# A nanobody against NAD(P)H-quinone oxidoreductase subunit I

The target, NAD(P)H-quinone oxidoreductase subunit I: MSKIIIDKDRCKGCGLCIEVCPKKVLFFDNDSVNVLGYHPVAAKEGCIACGFCATMCPDVVFTIYREEKGGK

The starting binder, a nanobody (VHH) of 121 residues: QVQLVESGGGVVQPGRSLRLSCAASGFTSKYHREGWYRQAPGKQRELVASIIEFVNRINYADSVKGRFTISRDNSKNTMYLQMNSLKPEDTAVYYCAKIEVDDDYNVYDYWGQGTQVTVSS

Predicted structure:
């Protein structure tokens, strides 16, 4: 089962995760402000749990769970 | 199918250098992440360095920043890890890994078999 967890309170609004998302499911939530004063990133449906956002994020906003498949 | 083969591991003294290679065969899609992981005995596997080529970004674990360099030669479909100023705590089995996202947005994980790096006097 694939899962994405977003810790919005760590997000500083840099946008790197949005750039890297193949399915373009990440966006800034302009209707909220986190404890750091930024509009945090949010996700809509369609995440494929590739983990690229977690790789890019300098602030450890994302946790990704995915069942591995493919080669070893 | 993608196959990954690591080479370049060995036993070296502290302060010395090694260069690991990861030769890949098979398809490569637009959306992919390549990287090196390591696992020391009794510890969890940890990310050492990664490249996401389609956005031109490289990331390193804090423990290796300034000492290790990841690079890629696209003509040979080969990824490298240059490891300078090696320390005993760098001792581990090093794995190359690849995450591919195909045209149907299926996500595949590929791992090499690993190469041992031992830093010891």
């Amino acid at each position: 089962m694939s899962k994405i967890i977003i810790d919005k309170d760590r997000c500083k609004g840099c946008g790197l995760c949005i750039e890297v998302c193949p399915k373009k499911v990440l966006f800034f939530d302009n209707d909220s402000v986190n404890v750091l004063g930024y509009h945090p990133v949010a996700a809509k449906e369609g995440c494929i749990a590739c983990g690229f956002c977690a790789t890019m994020c300098p602030d450890v906003v994302f946790t990704i769970y995915r069942e591995e498949k493919g080669g070893k | 199918q993608v196959q990954l083969v690591e080479s370049g591991g060995g036993v070296v003294q502290p302060g010395r250098s090694l260069r690991l290679s990861c030769a890949a065969s098979g398809f490569t899609s637009k959306y992919h992440r390549e990287g090196w992981y390591r696992q020391a005995p009794g510890k969890q596997r940890e990310l050492v360095a990664s490249i996401i080529e389609f956005v031109n970004r490289i990331n390193y674990a804090d423990s290796v920043k300034g000492r290790f360099t990841i690079s890629r030669d696209n003509s040979k479909n080969t990824m490298y890890l240059q490891m300078n100023s090696l320390k005993p705590e760098d001792t581990a089995v090093y794995y190359c890994a690849k995450i591919e996202v195909d045209d149907d947005y299926n996500v595949y994980d590929y791992w090499g078999q690993g190469t041992q790096v031992t830093v010891s006097s």

Much of the site is hydrophobic, with the target's V20, F52, T55 and M56 in helices and its P22, I48 and C50 in loops. The target also offers the charged E19 and K23, and a C-terminal tail, R66 to K72, made of charged residues and glycines. The nanobody's three binding loops, CDR1 to CDR3, all meet the hydrophobic surface, and CDR3 also runs along the tail.

Each structure and binding outcome described here comes from computation, and none is measured. Numbering is sequential along each chain and follows no antibody scheme. Every mutation is made in the binder's best design so far, called the baseline, and is judged against it.

## CDR3 and the surface beneath it

Trial 1. Does V101Y, in CDR3, help or hurt?

Prediction: It hurts badly. The binder's V101 rests against target I48 and F52, but with tyrosine there, the nanobody cannot be placed on the target with confidence. A space that suits a compact, branched valine probably has no room for a phenol ring.

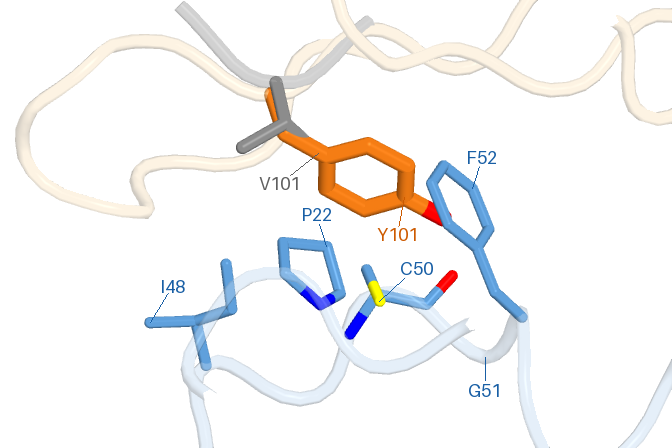
V101Y laid onto the baseline's pose, with the old side chain in gray, the new one in orange and target P22, I48, C50, G51 and F52 in blue. Only one of the repeated predictions is pictured each time, with dashes for its possible hydrogen bonds; the text goes by what most predictions agree on, which may be fewer bonds.

Trial 2. Is the Y108W variant, altered further along CDR3, likely to gain or lose affinity for the target?

Prediction: Likely to gain affinity. Tyrosine lies against K69 and G70 of the target's tail, and tryptophan keeps those contacts while extending to G71. Glycines leave the backbone exposed, so the broader indole ring plausibly covers this stretch better. Y108W joins the baseline.

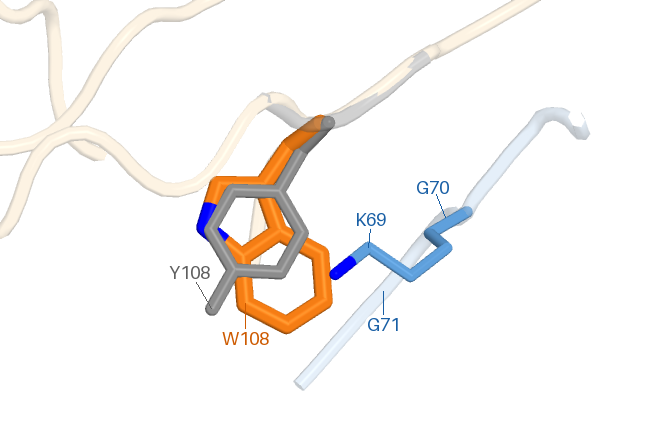
Y108W beside target K69, G70 and G71.

Trial 3. Does Y105R, in CDR3, strengthen or weaken the complex with the target?

Prediction: Weakens it greatly. Tyrosine spans target P22, K23 and I48, whereas arginine touches only K23 and brings a positive charge close to that lysine. Lost hydrophobic contact and charge repulsion probably both contribute.

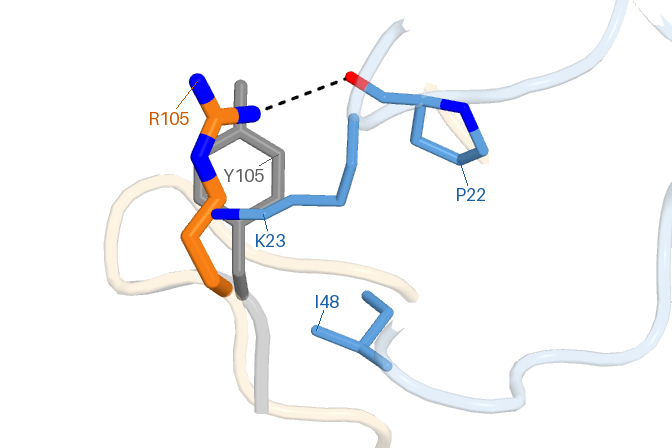
Y105R with target P22, K23 and I48.

Trial 4. Does I99V, near the start of CDR3, help or hurt?

Prediction: Neither. Valine meets target F52 just as isoleucine does, although the binder's V55 slips away from target M56. A slightly smaller hydrophobic side chain appears to be enough here. With nothing gained, the baseline keeps I99.

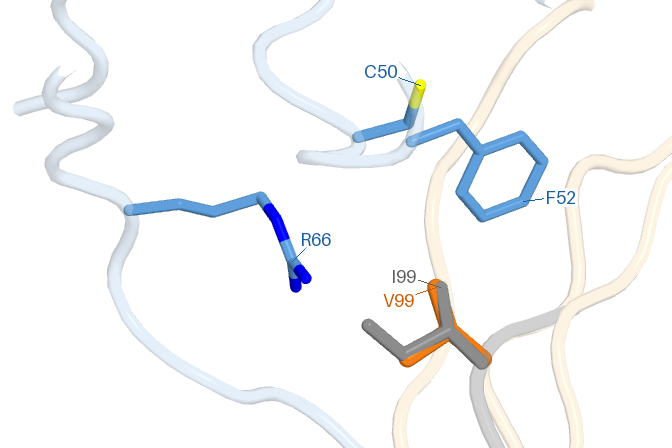
I99V with target C50, F52 and R66.

Trial 5. At the same position, is I99E likely to raise or lower affinity?

Prediction: Likely to lower it sharply. Isoleucine gives target F52 a nonpolar partner, and the glutamate variant has no reliable bound arrangement. A likely cause is the cost of stripping water from a carboxylate to set it against a phenyl ring.

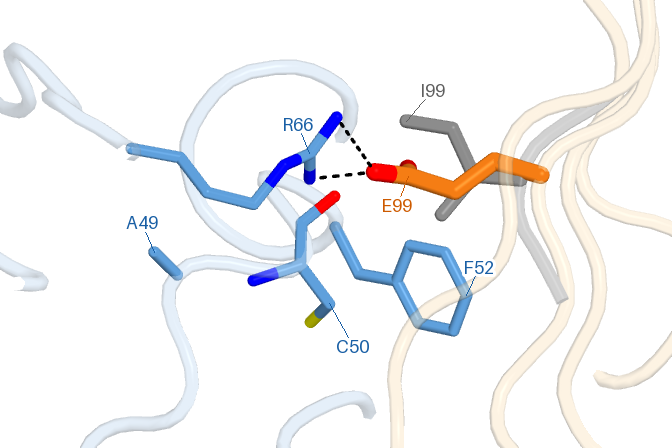
I99E with target A49, C50, F52 and R66.

## The CDR1 and CDR2 side of the interface

Trial 6. Does I52V, in CDR2, strengthen or weaken the complex?

Prediction: Weakens it. The binder's I52 nestles among target V20, F52, T55 and M56, and valine retains only M56. The same shortening is tolerated at binder position 99, but here the extra carbon seems necessary to reach across the helical surface.

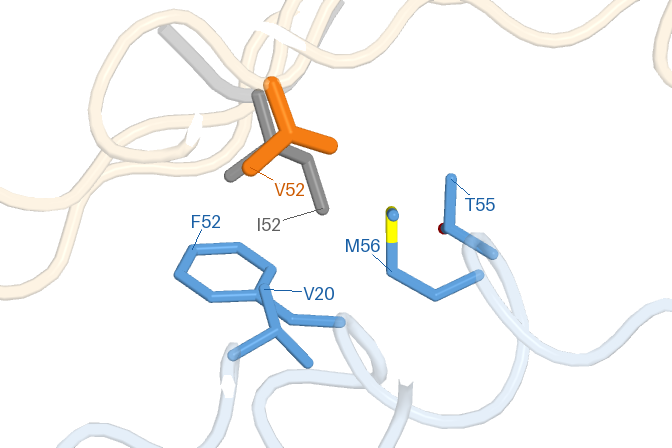
I52V with target V20, F52, T55 and M56.

Trial 7. Does F27W, in CDR1, help or hurt?

Prediction: It helps. Phenylalanine makes no lasting contact with the target, whereas tryptophan lies against the target's terminal K72 and hydrogen bonds to its backbone. Elsewhere, the binder's Q1 comes to rest on target G71, and its V55 leaves target M56. Indole has a longer reach than phenyl and carries an NH donor, which probably lets it secure the end of the tail. The baseline now carries F27W+Y108W.

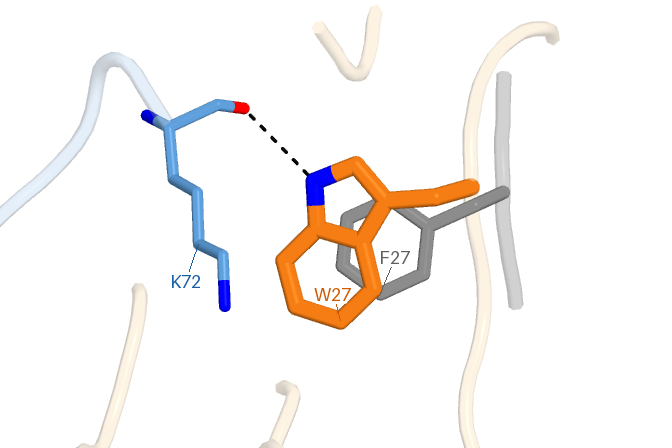
F27W beside target K72.

Trial 8. Is the CDR1 variant Y31I likely to gain or lose affinity?

Prediction: Likely to lose a great deal. Tyrosine touches target P22, while isoleucine touches both P22 and F52, and the binder's N59 gains a hydrogen bond to the backbone of target T55. However, the binder's Q1 and W27 let go of G71 and K72 at the tip of the target's tail. The local contacts do not explain the loss, so the released tail may be responsible.

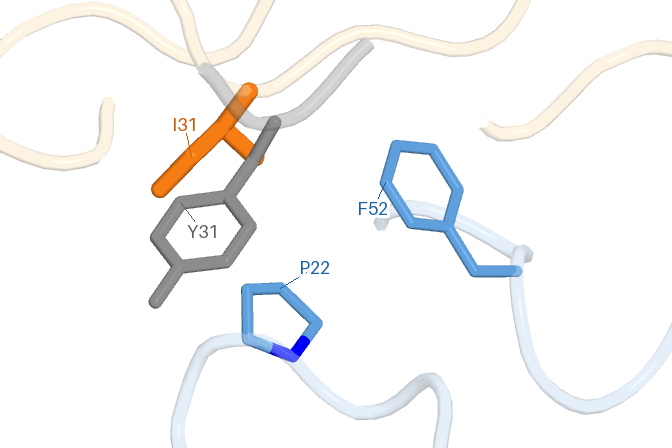
Y31I with target P22 and F52.

Trial 9. Does N59D, in CDR2, strengthen or weaken the complex?

Prediction: Does neither. Asparagine only grazes target T55 and M56, and aspartate grazes T55. The binder's R57 trades its salt bridge with target E19 for hydrogen bonds to the backbone of target T55 and M56, while contact with M56 passes from the binder's I52 to its V55. These exchanges seem to cancel, and the baseline keeps N59.

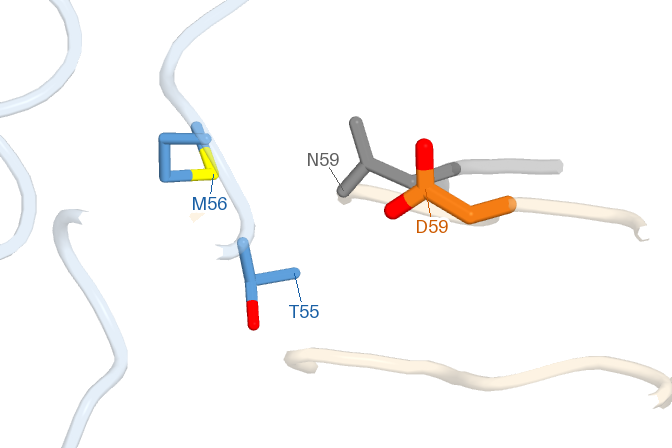
N59D with target T55 and M56.

Trial 10. Does R33T, in CDR1, help or hurt?

Prediction: It hurts severely. Threonine still touches target F52 and T55 but lacks arginine's hydrogen bond to T55. New contacts form, from the binder's L47 and S50 to target T55 and from its R57 to target L16, while its Q1 and W27 lose the tail. This suggests that without arginine's long, hydrogen-bonding side chain, the nanobody settles into a less favorable position.

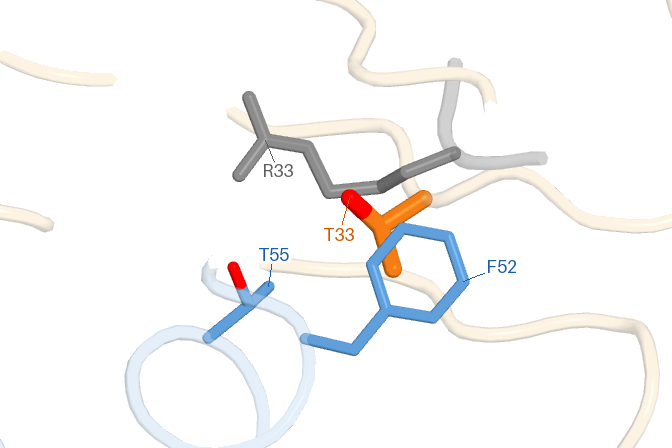
R33T with target F52 and T55.

## CDR3 and CDR2, from the hydrophobic surface to the tail

Trial 11. Is the CDR3 variant Y105L likely to gain or lose affinity?

Prediction: Likely to lose affinity. Leucine keeps tyrosine's contact with target K23 but misses P22 and I48, and the salt bridge between the binder's R57 and target E19 disappears. Hydrophobicity alone apparently cannot replace the ring's breadth. The penalty is smaller than for arginine, perhaps because leucine brings no repelling charge.

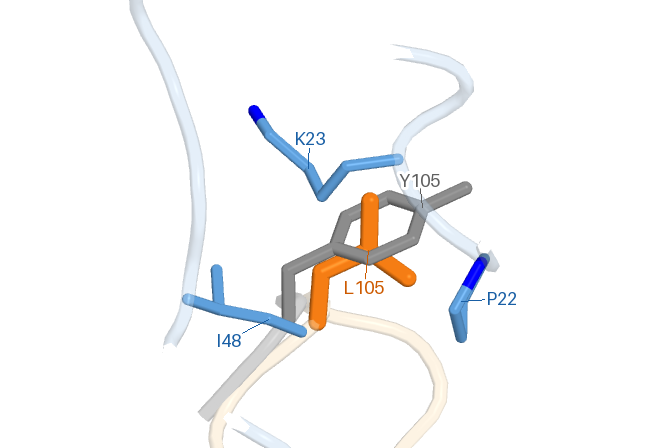
Y105L with target P22, K23 and I48.

Trial 12. Does D109E, in CDR3, strengthen or weaken the complex?

Prediction: Weakens it greatly. Aspartate forms a salt bridge with target R66, sits against target E68 despite their like charges, and hydrogen bonds to the backbone of target K69. Glutamate preserves only the salt bridge, and the binder's Q1 and W27 come off the tail. Since the charge is unchanged, the extra methylene probably pushes the tail out of alignment with CDR3.

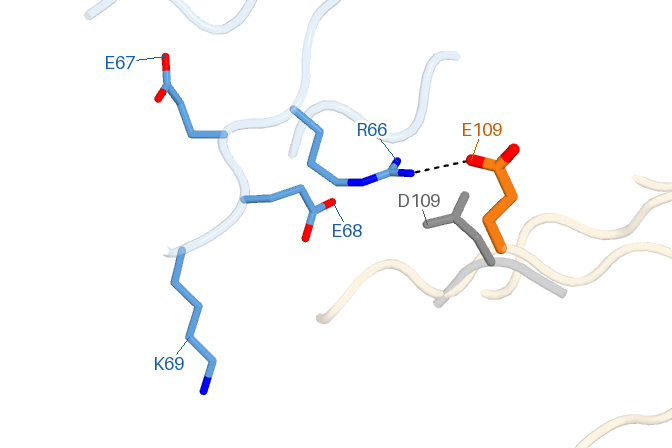
D109E with target R66, E67, E68 and K69.

Trial 13. Does I52A, in CDR2, help or hurt?

Prediction: It hurts badly. Where isoleucine bridges target V20, F52, T55 and M56, alanine offers just a methyl group, and no trustworthy placement of the binder emerges. The decline from isoleucine through valine to alanine suggests that this space needs to be filled.

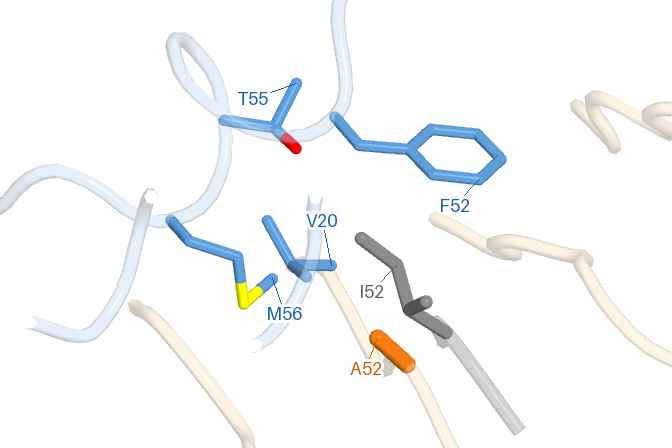
I52A with target V20, F52, T55 and M56.

Trial 14. Is V101F, in CDR3, likely to raise or lower affinity?

Prediction: Likely to lower it sharply. Valine's fit against target I48 and F52 again gives way to a complex too uncertain to interpret. Phenylalanine lacks tyrosine's hydroxyl yet also fares far worse than valine, which points to ring bulk as the shared problem.

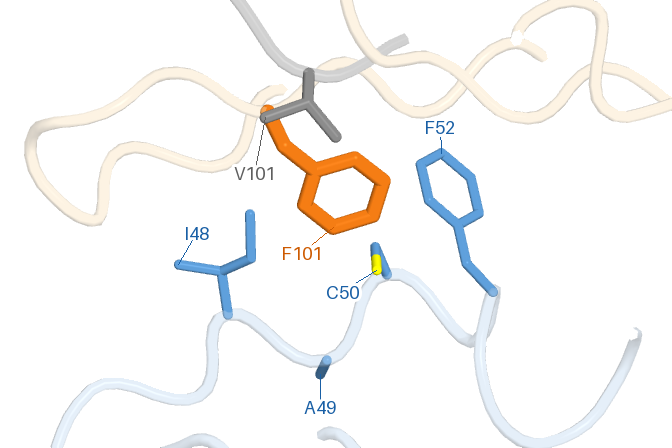
V101F with target I48, A49, C50 and F52.

Trial 15. Does D109R, in CDR3, strengthen or weaken the complex?

Prediction: Weakens it severely. The salt bridge to target R66 is replaced by neighboring positive charges, and the hydrogen bonding to target K69 vanishes, along with the tail contacts of the binder's Q1 and W27. Arginine does hydrogen bond to the backbone of target A49, and the binder's V101 reaches target P22, but these gains do not compensate. Taken with D109E, this suggests that both aspartate's charge and its short length matter.

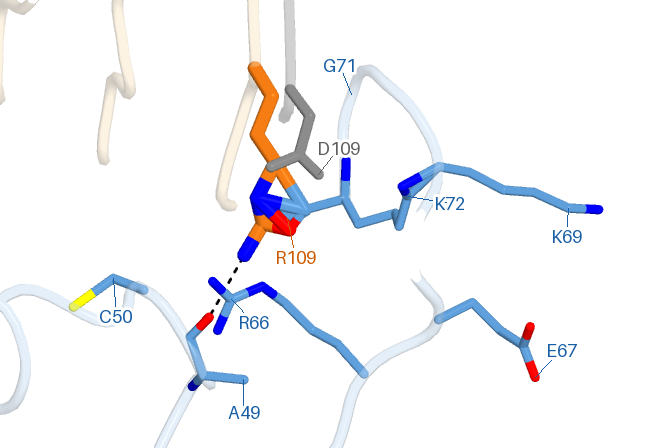
D109R with target A49, C50, R66, E67, K69, G71 and K72.

## Around target F52 and I48

Trial 16. Does H32E, in CDR1, help or hurt?

Prediction: It hurts a great deal. Histidine and glutamate each only brush target F52, so direct contacts do not account for the result. The binder's Q1 and W27 lose the tail, possibly because the new charge alters how CDR1 sits.

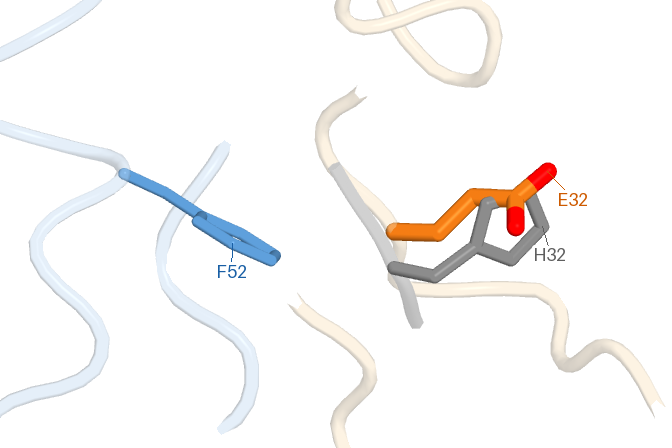
H32E with target F52.

Trial 17. Is the CDR1 variant R33H likely to gain or lose affinity?

Prediction: Likely to lose a great deal. Like threonine, histidine stays against target F52 and T55 but drops the hydrogen bond to T55. The binder's L47, R57 and N59 pick up contacts with target T55, L16 and M56 respectively, while its Q1 and W27 release the tail. Both replacements are polar, so what they lack is probably arginine's reach and bonding geometry.

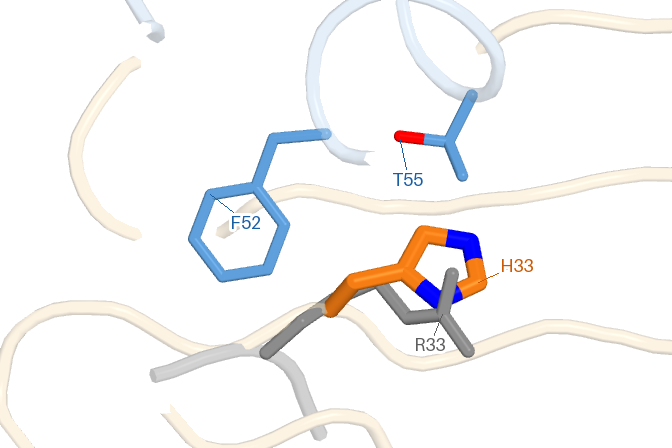
R33H with target F52 and T55.

Trial 18. Does I99R, in CDR3, strengthen or weaken the complex?

Prediction: Weakens it greatly. Arginine keeps isoleucine's contact with target F52, touches target C50 and hydrogen bonds to its backbone, and the binder's V101 gains target P22. But the new positive charge lands near target R66, and the binder's Q1 and W27 lose the tail. With either charge faring poorly and valine tolerated, this position appears to need a nonpolar side chain.

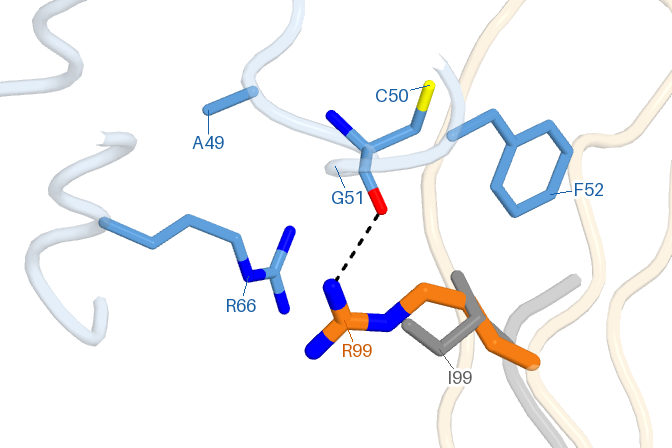
I99R with target A49, C50, G51, F52 and R66.

Trial 19. Does Y105P, in CDR3, help or hurt?

Prediction: It hurts badly. Proline still touches target K23 and I48 but gives up tyrosine's contact with P22, and the binder's Q1 and W27 again leave the tail. Besides removing the broad aromatic ring, proline restricts the backbone, which may reshape CDR3.

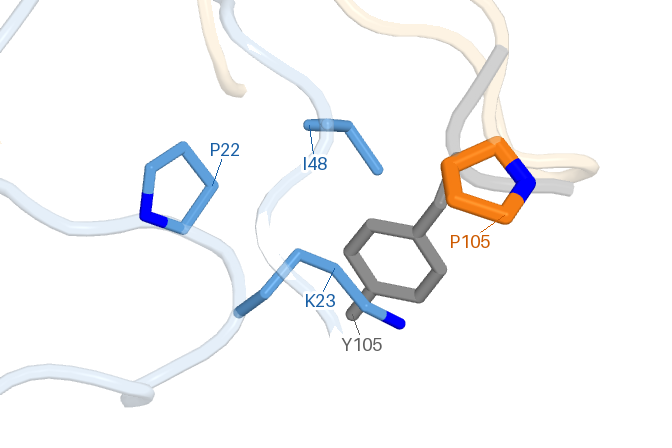
Y105P with target P22, K23 and I48.

## The whole interface

The best design overall is F27W+Y108W: QVQLVESGGGVVQPGRSLRLSCAASGWTSKYHREGWYRQAPGKQRELVASIIEFVNRINYADSVKGRFTISRDNSKNTMYLQMNSLKPEDTAVYYCAKIEVDDDYNVWDYWGQGTQVTVSS

It is predicted to be a far better binder than the starting nanobody, with moderate confidence in the modelled interface. Both mutations engage the target's tail, where W108 now lies against K69, G70 and K72, and W27 holds K72. That target lysine also forms a salt bridge with the binder's D102, and its backbone hydrogen bonds with the binder's Y110.

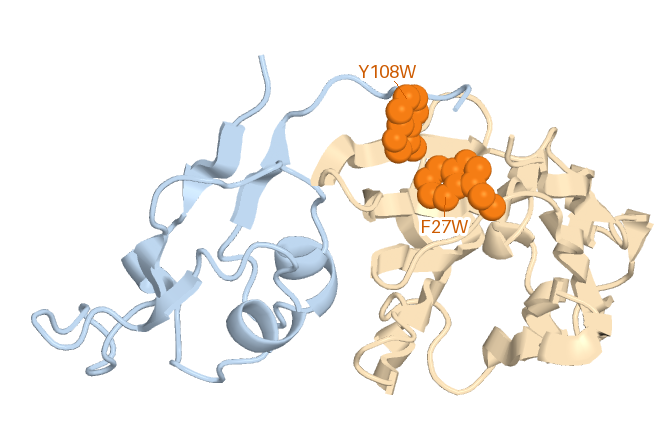
The final complex, with the target in pale blue, the binder in pale orange and the side chains introduced by F27W+Y108W as orange spheres.

## What this target wants from a binder

On the hydrophobic surface around target F52, the predictions favor aliphatic binder side chains of well-matched size: isoleucine at 52, isoleucine or valine at 99, and valine at 101. Around these, they favor tyrosine at 105 to span target P22, K23 and I48, and arginine at 33 to hydrogen bond with target T55. Along the tail, they favor tryptophan at binder positions 27 and 108, with aspartate at 109 to pair with target R66 and hold the backbone of K69.

The changes predicted to harm the binder are shrinking position 52, putting an aromatic ring at 101, charging 99, shortening 33, removing the aromatic ring at 105, and lengthening or reversing the charge of 109. Y31I and H32E are also disfavored, for less obvious reasons, while position 59 accepts asparagine or aspartate. Many of the largest predicted losses coincide with release of the tail's tip, even when new contacts form elsewhere, so the predictions favor a binder that holds the hydrophobic surface and the tail together.